# An antibody Fv against a stress responsive alpha/beta barrel protein

An aspartate, one of several crowded into a short stretch of loop, marks this site on the stress responsive alpha/beta barrel protein from Actinomycetes. Helices beside the loop add arginines, a proline and a valine.

Target: MISHLAVFRWHDDVDPADVERLCAALATLPAQIPELASYRFGPDLGLRAGNADFGVLAQLPDAAAVATYLDHPAHQDVVRTFTSVMVAQRATVQFVSG

Starting design: VH: QVQLTESGPGLVAPSQSLSITCTVSGFSLTDYAMHWVRQPPGKGLEWLVVIYKKGKTYYNSALKSRLSISKDNSKSQVFLKMNSLQTDDTAMYYCARRLSSGYWGQGTTLTVSS VL: DIELTQSPATLSVTPGDSVSLSCRASQSVKRRLHWYQQKSHESPRLLIKYIDQLESGIPSRFSGSGSGTDFTLSINSVETEDFGMYFCQQGNSKQNTFGGGTKLEIK

Folding the sequences together gives this model.
């Protein structure tokens, strides 16, 4: 099992309504991308200073499934519509997980 | 419900200073950026300034020497100050939560005249 | 600073016509291009944000398209309540600009 983790910091002009719409769009992806074993995402809770603003955690069976997810038209539409205009800084990592 | 209401002096003499207040309800100024935009009679919209939720500000470069913006989060108020008023500053002045919500006040008219 | 040029300045149409309004930027604004409607004696109303995202409560006859420097607002089958001014607006964290507007009027 591979975990794909993405962490975002927003531009200053991103507001709660933008984040809500992004969450609604991300919520549609599991039905469209059956390779997703689990899919979790949400805004940072603000528990510590210095945290990023948002996280996405996708779990996939292998590297080919990671590529399928990242290149999937539905995922690319979410990126085009939302994260391309919202994200100021991005960090991503893929790691083996149980 | 989200509401934005501008209030100001209406009529001001040239060379004086303007102070306009935007009072908001239905949301917190700690969550949203606030803008000021003006519209001279019969003309288009001119963006003036933004104050972001954490207090950072950016100004229209042509006007920044005469403008300042501030806010009081606890009173839900945003303040616009403009110095050295000229007759061509005559306009409707709007506050807006524009970039992601589309909420605008009704505006307040400023007339700069002797 | 980025300039936005709207054309035509005035567009005269009959209700039921379909129309396209143009907005051209002096340099790329990427996806940060929005459209507003302003009727006589009213505040501006957001129609479309980020090129093609229809705002809640806006009729589906409005649509947006374009990329980079060239953008279009389309109205399919204009209704009598659609007459008024239309402004494009671009902005990033530091700078915002409105276009000069297109007046949509009854022929």
């Amino acid at each position: 099992m591979i975990s794909h983790l993405a962490v975002f910091r927003w531009h200053d002009d991103v507001d709660p309504a933008d984040v809500e719409r992004l969450c609604a769009a991300l919520a549609t992806l599991p039905a469209q991308i059956p390779e997703l074993a689990s899919y979790r995402f949400g805004p940072d809770l603000g528990l510590r200073a210095g945290n990023a603003d948002f996280g996405v955690l996708a779990q996939l069976p292998d590297a080919a499934a990671v590529a399928t997810y990242l290149d999937h038209p539905a995922h690319q539409d979410v990126v085009r519509t939302f994260t391309s205009v919202m994200v100021a800084q991005r960090a991503t990592v893929q790691f083996v997980s149980g | 419900q989200v509401q934005l209401t501008e209030s100001g002096p209406g009529l001001v003499a040239p060379s004086q200073s303007l102070s306009i207040t935007c009072t908001v309800s239905g949301f917190s100024l700690t969550d949203y950026a606030m803008h000021w935009v003006r519209q001279p009679p019969g003309k288009g919209l001119e963006w003036l300034v933004v104050i972001y939720k954490k207090g950072k500000t950016y100004y229209n470069s042509a006007l920044k020497s005469r403008l300042s913006i501030s806010k009081d989060n606890s009173k839900s108020q945003v303040f616009l100050k403009m110095n050295s008023l000229q007759t061509d500053d005559t306009a409707m002045y709007y506050c807006a939560r524009r970039l992601s919500s589309g909420y605008w006040g009704q505006g307040t008219t400023l007339t700069v005249s002797s | 600073d980025i300039e936005l040029t709207q054309s035509p300045a005035t567009l005269s149409v009959t209700p039921g016509d379909s129309v396209s309004l143009s907005c051209r930027a002096s340099q790329s604004v990427k996806r940060r291009l929005h459209w507003y409607q302003q009727k006589s004696h009213e505040s501006p109303r957001l129609l479309i944000k980020y090129i093609d995202q229809l705002e809640s409560g806006i009729p589906s006859r409005f649509s947006g398209s374009g990329s980079g420097t060239d953008f279009t607002l389309s109205i399919n089958s204009v209704e009598t309540e659609d007459f008024g001014m239309y402004f494009c607006q671009q902005g990033n964290s530091k700078q915002n600009t409105f276009g000069g507007g297109t007046k949509l009027e009854i022929k």

Every structure and outcome here is computed, so each effect is a plausible prediction that no experiment has checked. Numbering is sequential along each chain, rather than by an antibody scheme. Binder residues are marked heavy or light, and all others belong to the target. Each mutant is built on the running best and compared with it.

## The light chain at the helices, the heavy chain at P16

Mutant 1 is heavy D31E + light I51A + light Q53L + light N92Y. Heavy D31 rests against P16, light Q53 hydrogen-bonds to the T81 backbone, light N92 grazes D13, and light I51 has no steady contact. It ranks about the same, so the starting design stays. Heavy E31 keeps P16, light L53 touches T81 without the bond, and light A51 and Y92 make no steady contact. New contacts from light R31 to S84 and light R32 to H11 may offset the loss.

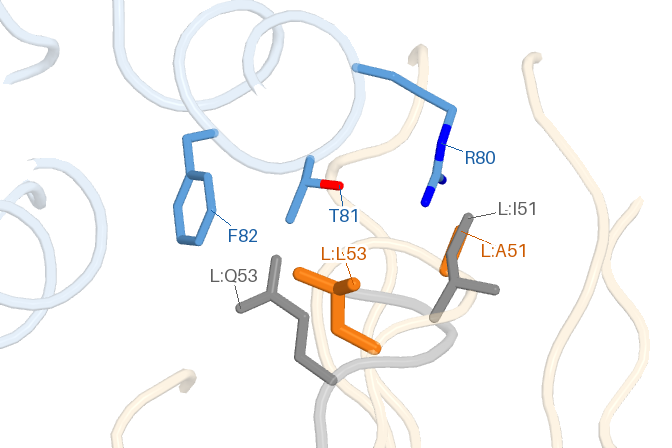
Light Q53L and light I51A near R80, T81 and F82, with old side chains gray, new ones orange and target residues blue. Each close-up shows one of several predicted models, with close polar atoms joined by dashes; the text counts only contacts that most of the models share.

Mutant 2 is light R32N + light D52M. Light R32 forms a salt bridge with D13 and a hydrogen bond to the V85 backbone, while light D52 pairs with R80. It ranks far worse, and the model cannot place it reliably. Neither replacement is charged, so lost salt bridges are a likely cause.

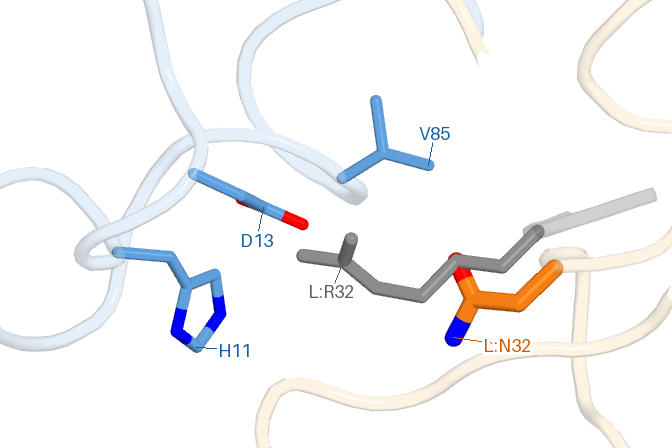
Light R32N with H11, D13 and V85.

Mutant 3, heavy Y32I + heavy S100V, replaces a ring lying against D15 and P16 and a serine with no steady contact. The pair ranks worse, with an uncertain pose. Isoleucine may cover that surface less well than a flat ring, though the valine could also be responsible.

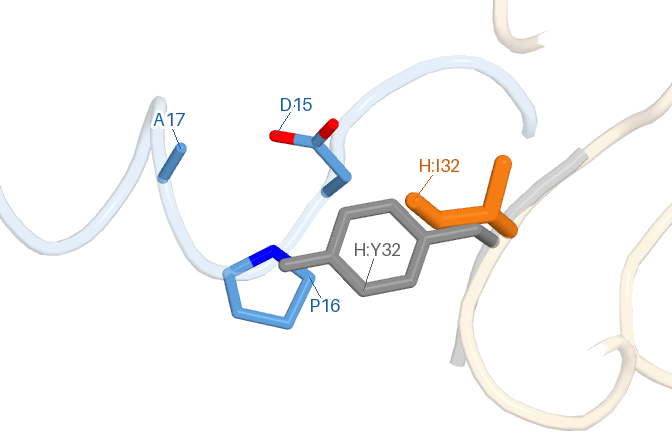
Heavy Y32I with D15, P16 and A17.

## The CDR3 loops and heavy CDR2

Mutant 4 is heavy D31W + heavy L99G + light G91S + light N96Y. Of the old residues, only heavy D31 steadily touches the target, at P16. This combination ranks better and becomes the running best. Heavy W31 brushes P16, heavy G99 brushes D15, and light S91 and Y96 just reach D13. Hydroxyls suit an aspartate, but such faint contacts do not explain the gain.

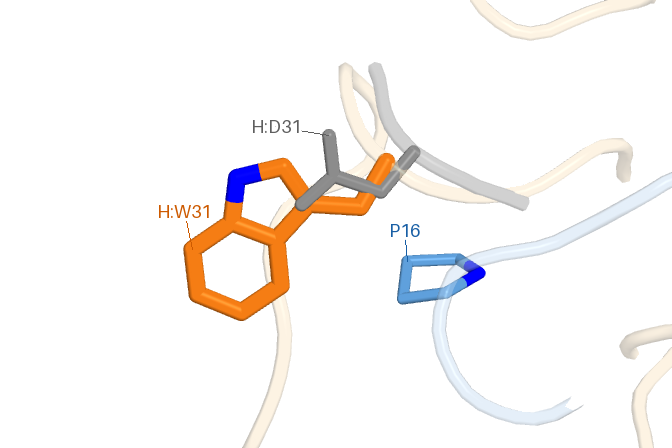
Heavy D31W beside P16.

Mutant 5 is heavy Y52K + heavy G99Y + light K49H + light Y50R. Heavy Y52 lies against D12 and D13, heavy G99 near D15, and light Y50 against V85. Light K49 now pairs with D18, close to the like-charged R21. The mutant ranks worse. Heavy K52 forms a salt bridge with D12, light R50 forms one with D18, and heavy Y99 hydrogen-bonds to D18, while light H49 loses its bridge. Adding opposite charges evidently does not guarantee improvement.

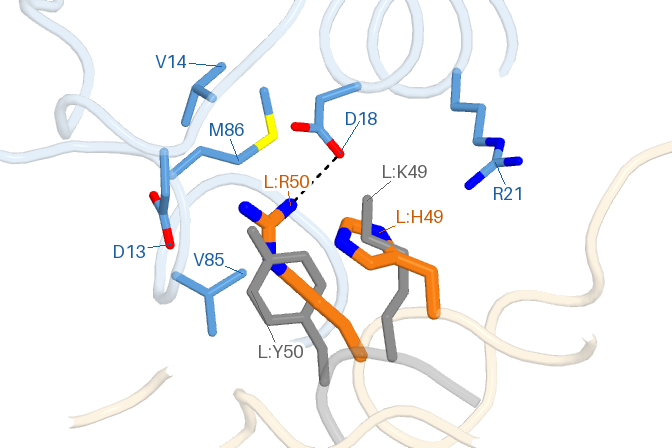
Light Y50R and light K49H with D13, V14, D18, R21, V85 and M86.

Mutant 6 is heavy S100N + light Y50I + light Q53E + light K94V. Heavy S100 skims D15, A17, D18 and R21, light Y50 covers V85, light Q53 bonds to the T81 backbone, and light K94 pairs with D12. It ranks far worse and has no dependable pose. Valine cannot keep the salt bridge, and glutamate cannot donate a hydrogen bond to a backbone carbonyl; either may contribute.

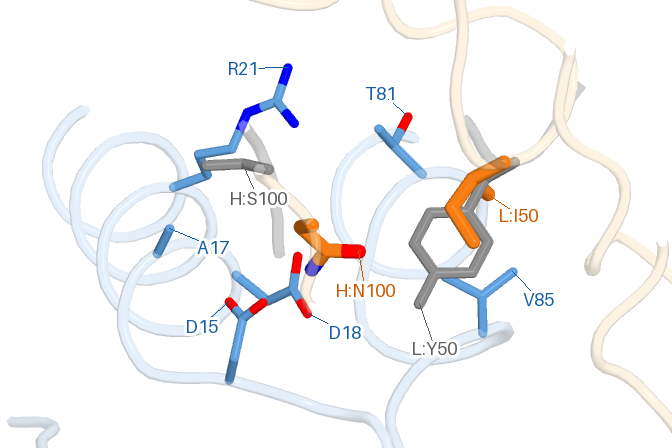
Heavy S100N and light Y50I, overlaid on the earlier design's pose, with D15, D18, R21, T81 and V85.

Mutant 7, heavy Y52E + light I51A, changes the ring against D12 and D13 and an isoleucine without steady contact. It ranks far better, and both mutations carry forward. Heavy E52 touches D12 despite their like charges. Heavy K53 now meets D12 and hydrogen-bonds to it through its own backbone, and heavy Y32 gains a bond to D15. The gain plausibly comes from these neighbours settling against the loop, though neither mutation is tested alone.

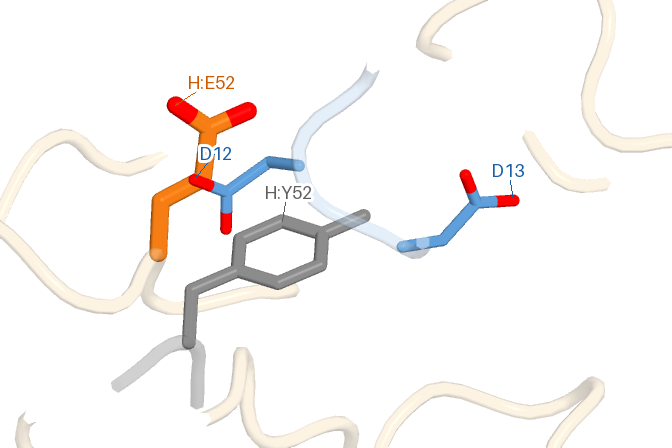
Heavy Y52E with D12 and D13.

## Between the acidic loop and V85

Mutant 8 is light R32T + light Y50F. Light R32 touches H11 as well as D13 and V85, and light Y50 lies against V85. The ranking is far worse, and the placement is unreliable. Phenylalanine preserves the ring, so the short, neutral threonine is the likelier cause.

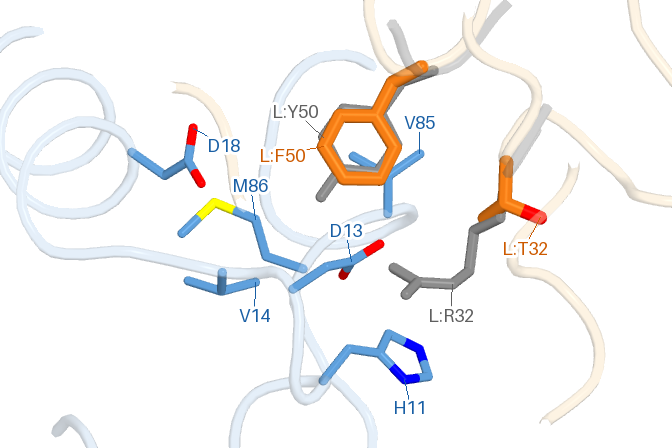
Light Y50F and light R32T with H11, D13, V14, D18, V85 and M86.

Mutant 9, heavy E52Y + light R32N, replaces the glutamate beside D12 and the arginine spanning D13 and V85. It too ranks far worse. Light N32 only grazes V85. Heavy Y52 returns to D12 and D13, but the heavy K53 contacts and the bond from heavy Y32 to D15 disappear. Both chains appear to loosen their hold on the loop.

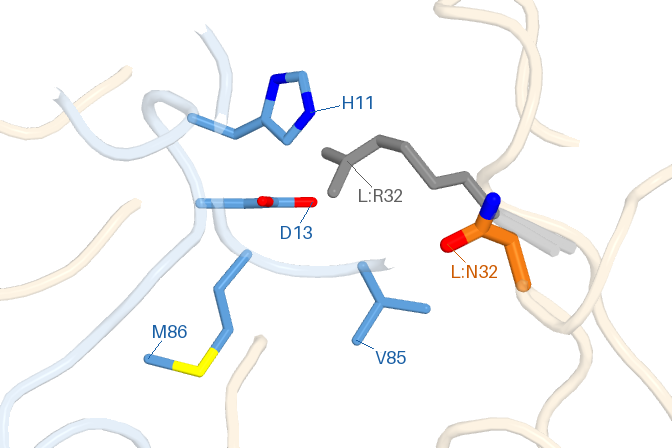
Light R32N with H11, D13, V85 and M86.

Mutant 10 is heavy Y32F + heavy R98W + light R32E + light Y50Q. Heavy Y32 bonds to D15, heavy R98 brushes D13, light R32 pairs with D13, and light Y50 covers V85. The result ranks far worse, with no trustworthy pose. Among several possible causes, heavy F32 lacks the bonding hydroxyl and light E32 would face D13 with a like charge.

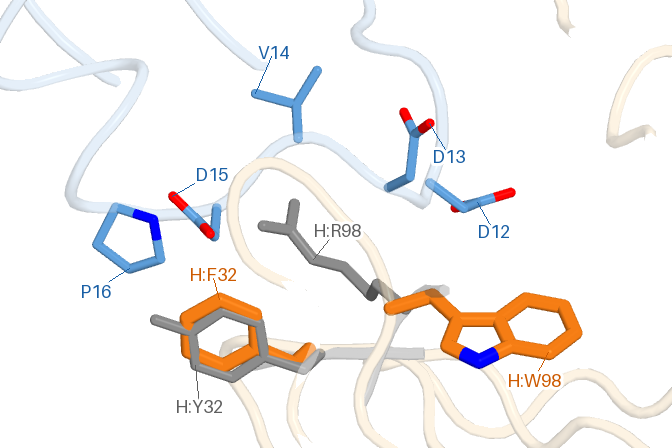
Heavy Y32F and heavy R98W with the stretch from D12 to P16.

Mutant 11, heavy R98D + light R32T, changes an arginine that brushes D13 and the one that pairs with it. It ranks far worse and cannot be placed with confidence. Removing two positive charges and adding a negative one probably suits this acidic loop poorly.

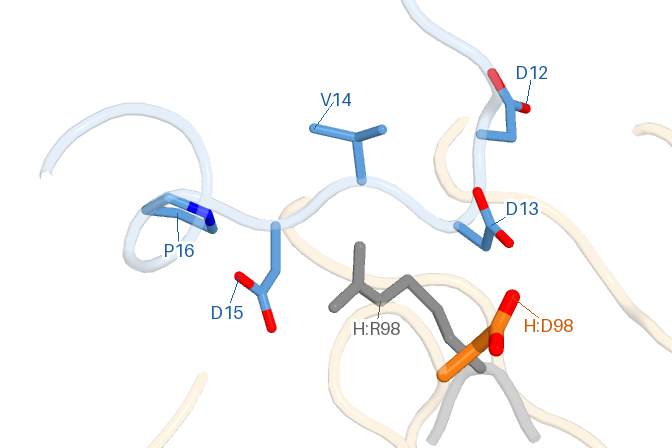
Heavy R98D with the stretch from D12 to P16.

## The heavy chain along D12 to D15, and the R80 edge

Mutant 12 is heavy E52Y + heavy R98L, at residues that touch D12 and graze D13, respectively. It ranks worse. Heavy L98 has no steady contact, and new hydrogen bonds join heavy S100 to D18, heavy S101 to D15 and light Y96 to D13. However, heavy K53 leaves D12 and light K49 loses its bridge to D18, which may outweigh those gains.

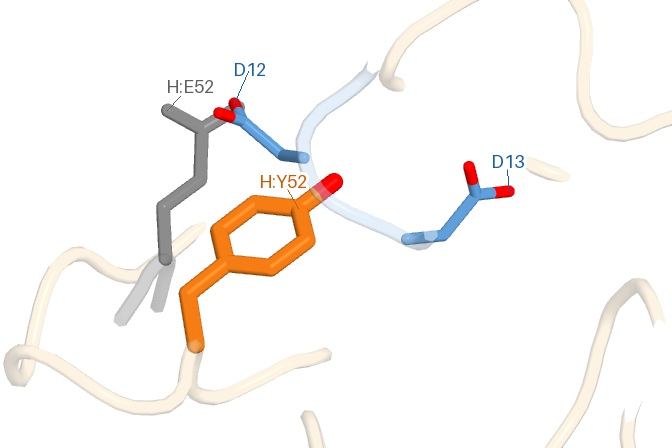
Heavy E52Y with D12 and D13.

Mutant 13, heavy E52R + heavy R97H, reverses the charge beside D12 and changes an arginine with no steady contact. This pair ranks far worse. Heavy R52 does form a salt bridge with D12, but the heavy K53 contacts and the heavy Y32 bond to D15 vanish. Those contacts may matter more than the bridge, although heavy H97 could also disturb its own loop.

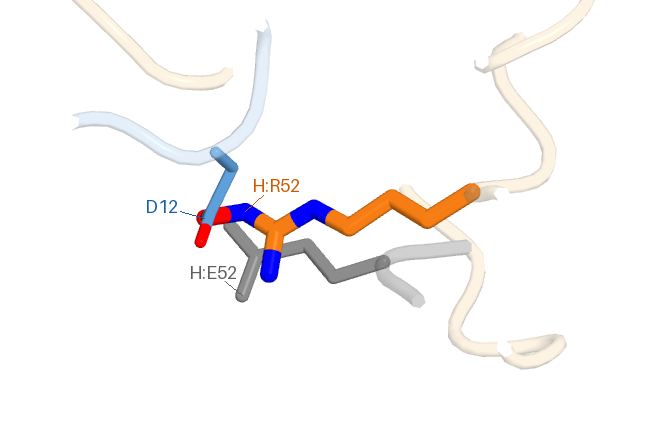
Heavy E52R beside D12.

Mutant 14 is heavy Y32H + light R31Q. Heavy Y32 bonds to D15 and covers P16, while light R31 lies against V85 and the like-charged R80. It ranks far worse. Heavy H32 keeps only a touch on D15, and light Q31 skims S84 and V85. The salt bridges from light K49 to D18 and light D52 to R80 also go, suggesting a wider shift in the interface.

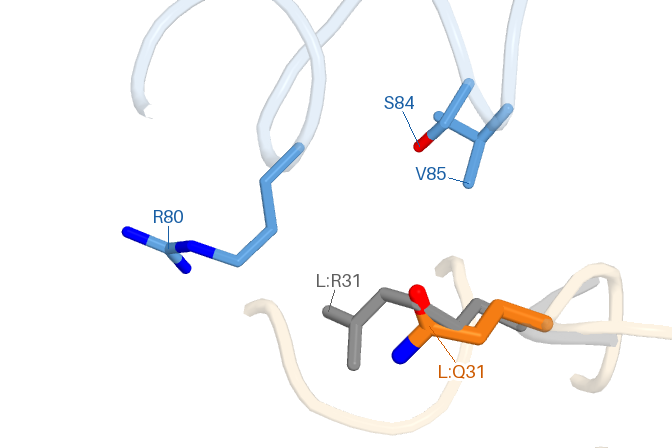
Light R31Q with R80, S84 and V85.

Mutant 15, heavy R98L + light L33F, replaces the arginine grazing D13 and a leucine with no steady contact. It ranks better and becomes the running best. Neither new side chain adds a contact, but heavy S100 now hydrogen-bonds to the backbone of D13 and D15, and light Y96 bonds to D13. The effect is probably indirect, through the seating of the CDR3 loops. Heavy R98L also appears in mutant 12, so its value may depend on its partners.

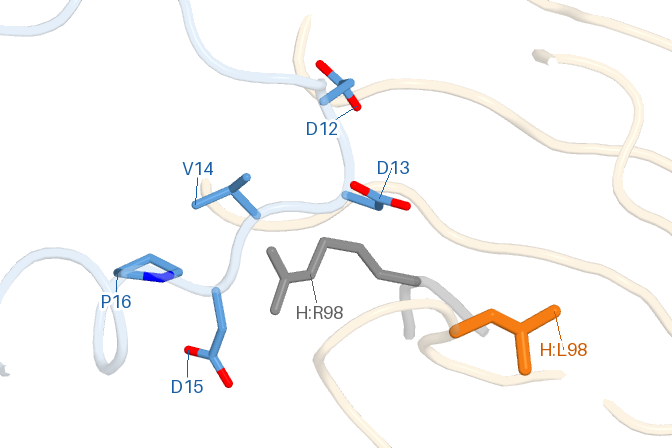
Heavy R98L with the stretch from D12 to P16.

## Around D13 and D18

Mutant 16 is heavy W31D + heavy E52K + light R32G + light Q53L. Heavy W31 brushes P16, heavy E52 touches D12, light R32 spans H11, D13 and V85, and light Q53 bonds to T81. The set ranks far worse. Heavy D31 touches P16, heavy K52 pairs with D12 and light L53 touches T81, but light G32 has no steady contact. Heavy K53 loses D12 and heavy S100 loses D13, so the loop is probably held less well.

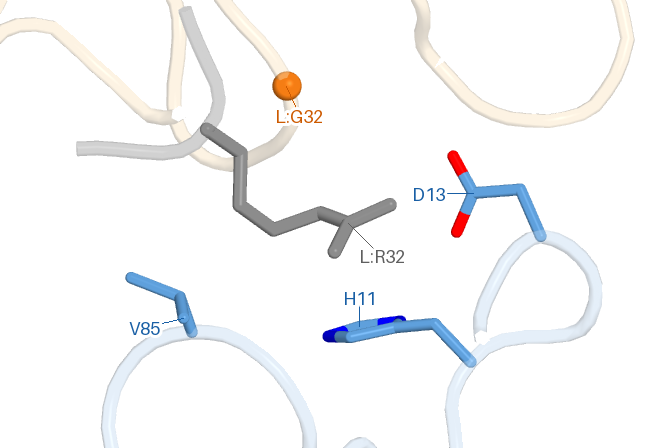
Light R32G with H11, D13 and V85.

Mutant 17, heavy S101R + light K49Y, changes a serine grazing D15 and the lysine paired with D18. It ranks worse. Heavy R101 takes over the bridge to D18 and likewise sits near R21, while light Y49 only brushes R21. Heavy S100 trades its backbone bonds for one to D18, and light Q53 loses its bond to T81. Moving the charge seems to cost the surrounding hydrogen bonds.

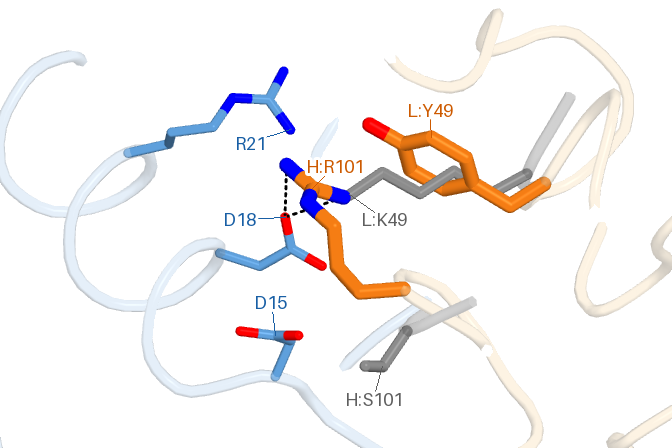
Heavy S101R and light K49Y with D15, D18 and R21.

Mutant 18 is heavy A33F + light R32V. Heavy A33 just reaches D12, and light R32 links the loop to V85. It ranks far worse, without a reliable pose. Valine cannot replace the arginine's polar contacts, and phenylalanine may crowd D12.

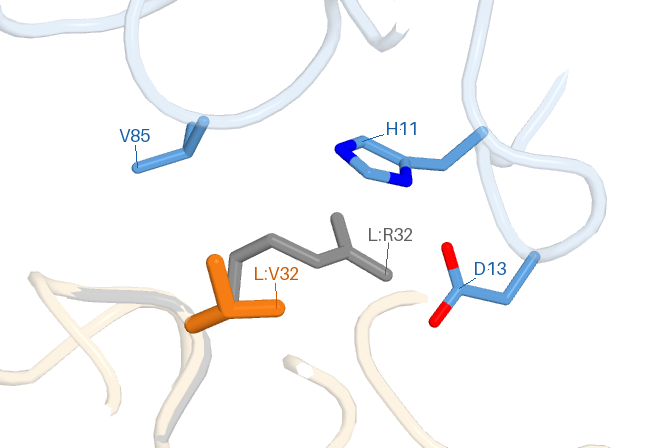
Light R32V, overlaid on the earlier design's pose, with H11, D13 and V85.

## What the target wants

The overall best is mutant 15, which ranks far better than the start and has a confidently predicted interface. It carries heavy D31W + Y52E + R98L + L99G and light L33F + I51A + G91S + N96Y.

Final design: VH: QVQLTESGPGLVAPSQSLSITCTVSGFSLTWYAMHWVRQPPGKGLEWLVVIEKKGKTYYNSALKSRLSISKDNSKSQVFLKMNSLQTDDTAMYYCARLGSSGYWGQGTTLTVSS VL: DIELTQSPATLSVTPGDSVSLSCRASQSVKRRFHWYQQKSHESPRLLIKYADQLESGIPSRFSGSGSGTDFTLSINSVETEDFGMYFCQQSNSKQYTFGGGTKLEIK

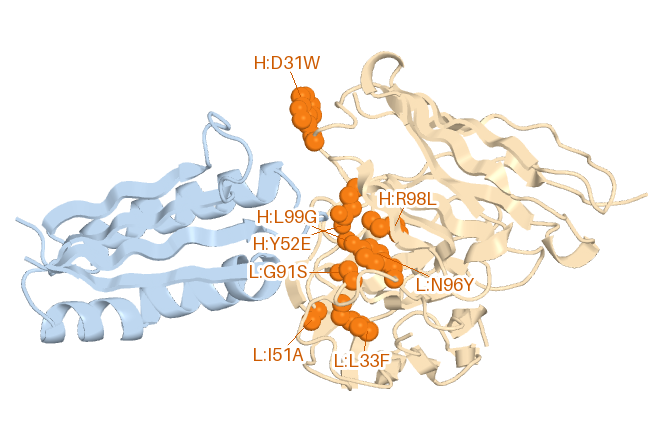
The final complex, with the target pale blue, the binder pale orange and side chains that differ from the start as orange spheres.

The predictions favor a long, positive side chain at light 32, where arginine pairs with D13 while reaching H11 and the V85 backbone. Every mutant replacing it ranks far worse, although each also carries other mutations. Hydroxyls complete the modelled hold on the loop: light S91 and Y96 at D13, heavy Y32 at D15, and the small heavy S100 at the backbone of both. Glutamate is favored at heavy 52, apparently because it lets heavy K53 meet D12.

At the helices, the favored designs keep light K49 opposite D18 and light D52 opposite R80. They also keep light R31 along R80, S84 and V85, the light Y50 ring against V85, and light Q53 bonded to the T81 backbone, though one mutant tolerates leucine there.

The predictions argue against shortening light R32, replacing heavy Y32, and adding positive residues merely because an aspartate is near. Mutants with new salt bridges at heavy 52, heavy 101 or light 50 all rank worse, so a new charge pair should be weighed against the contacts it may displace.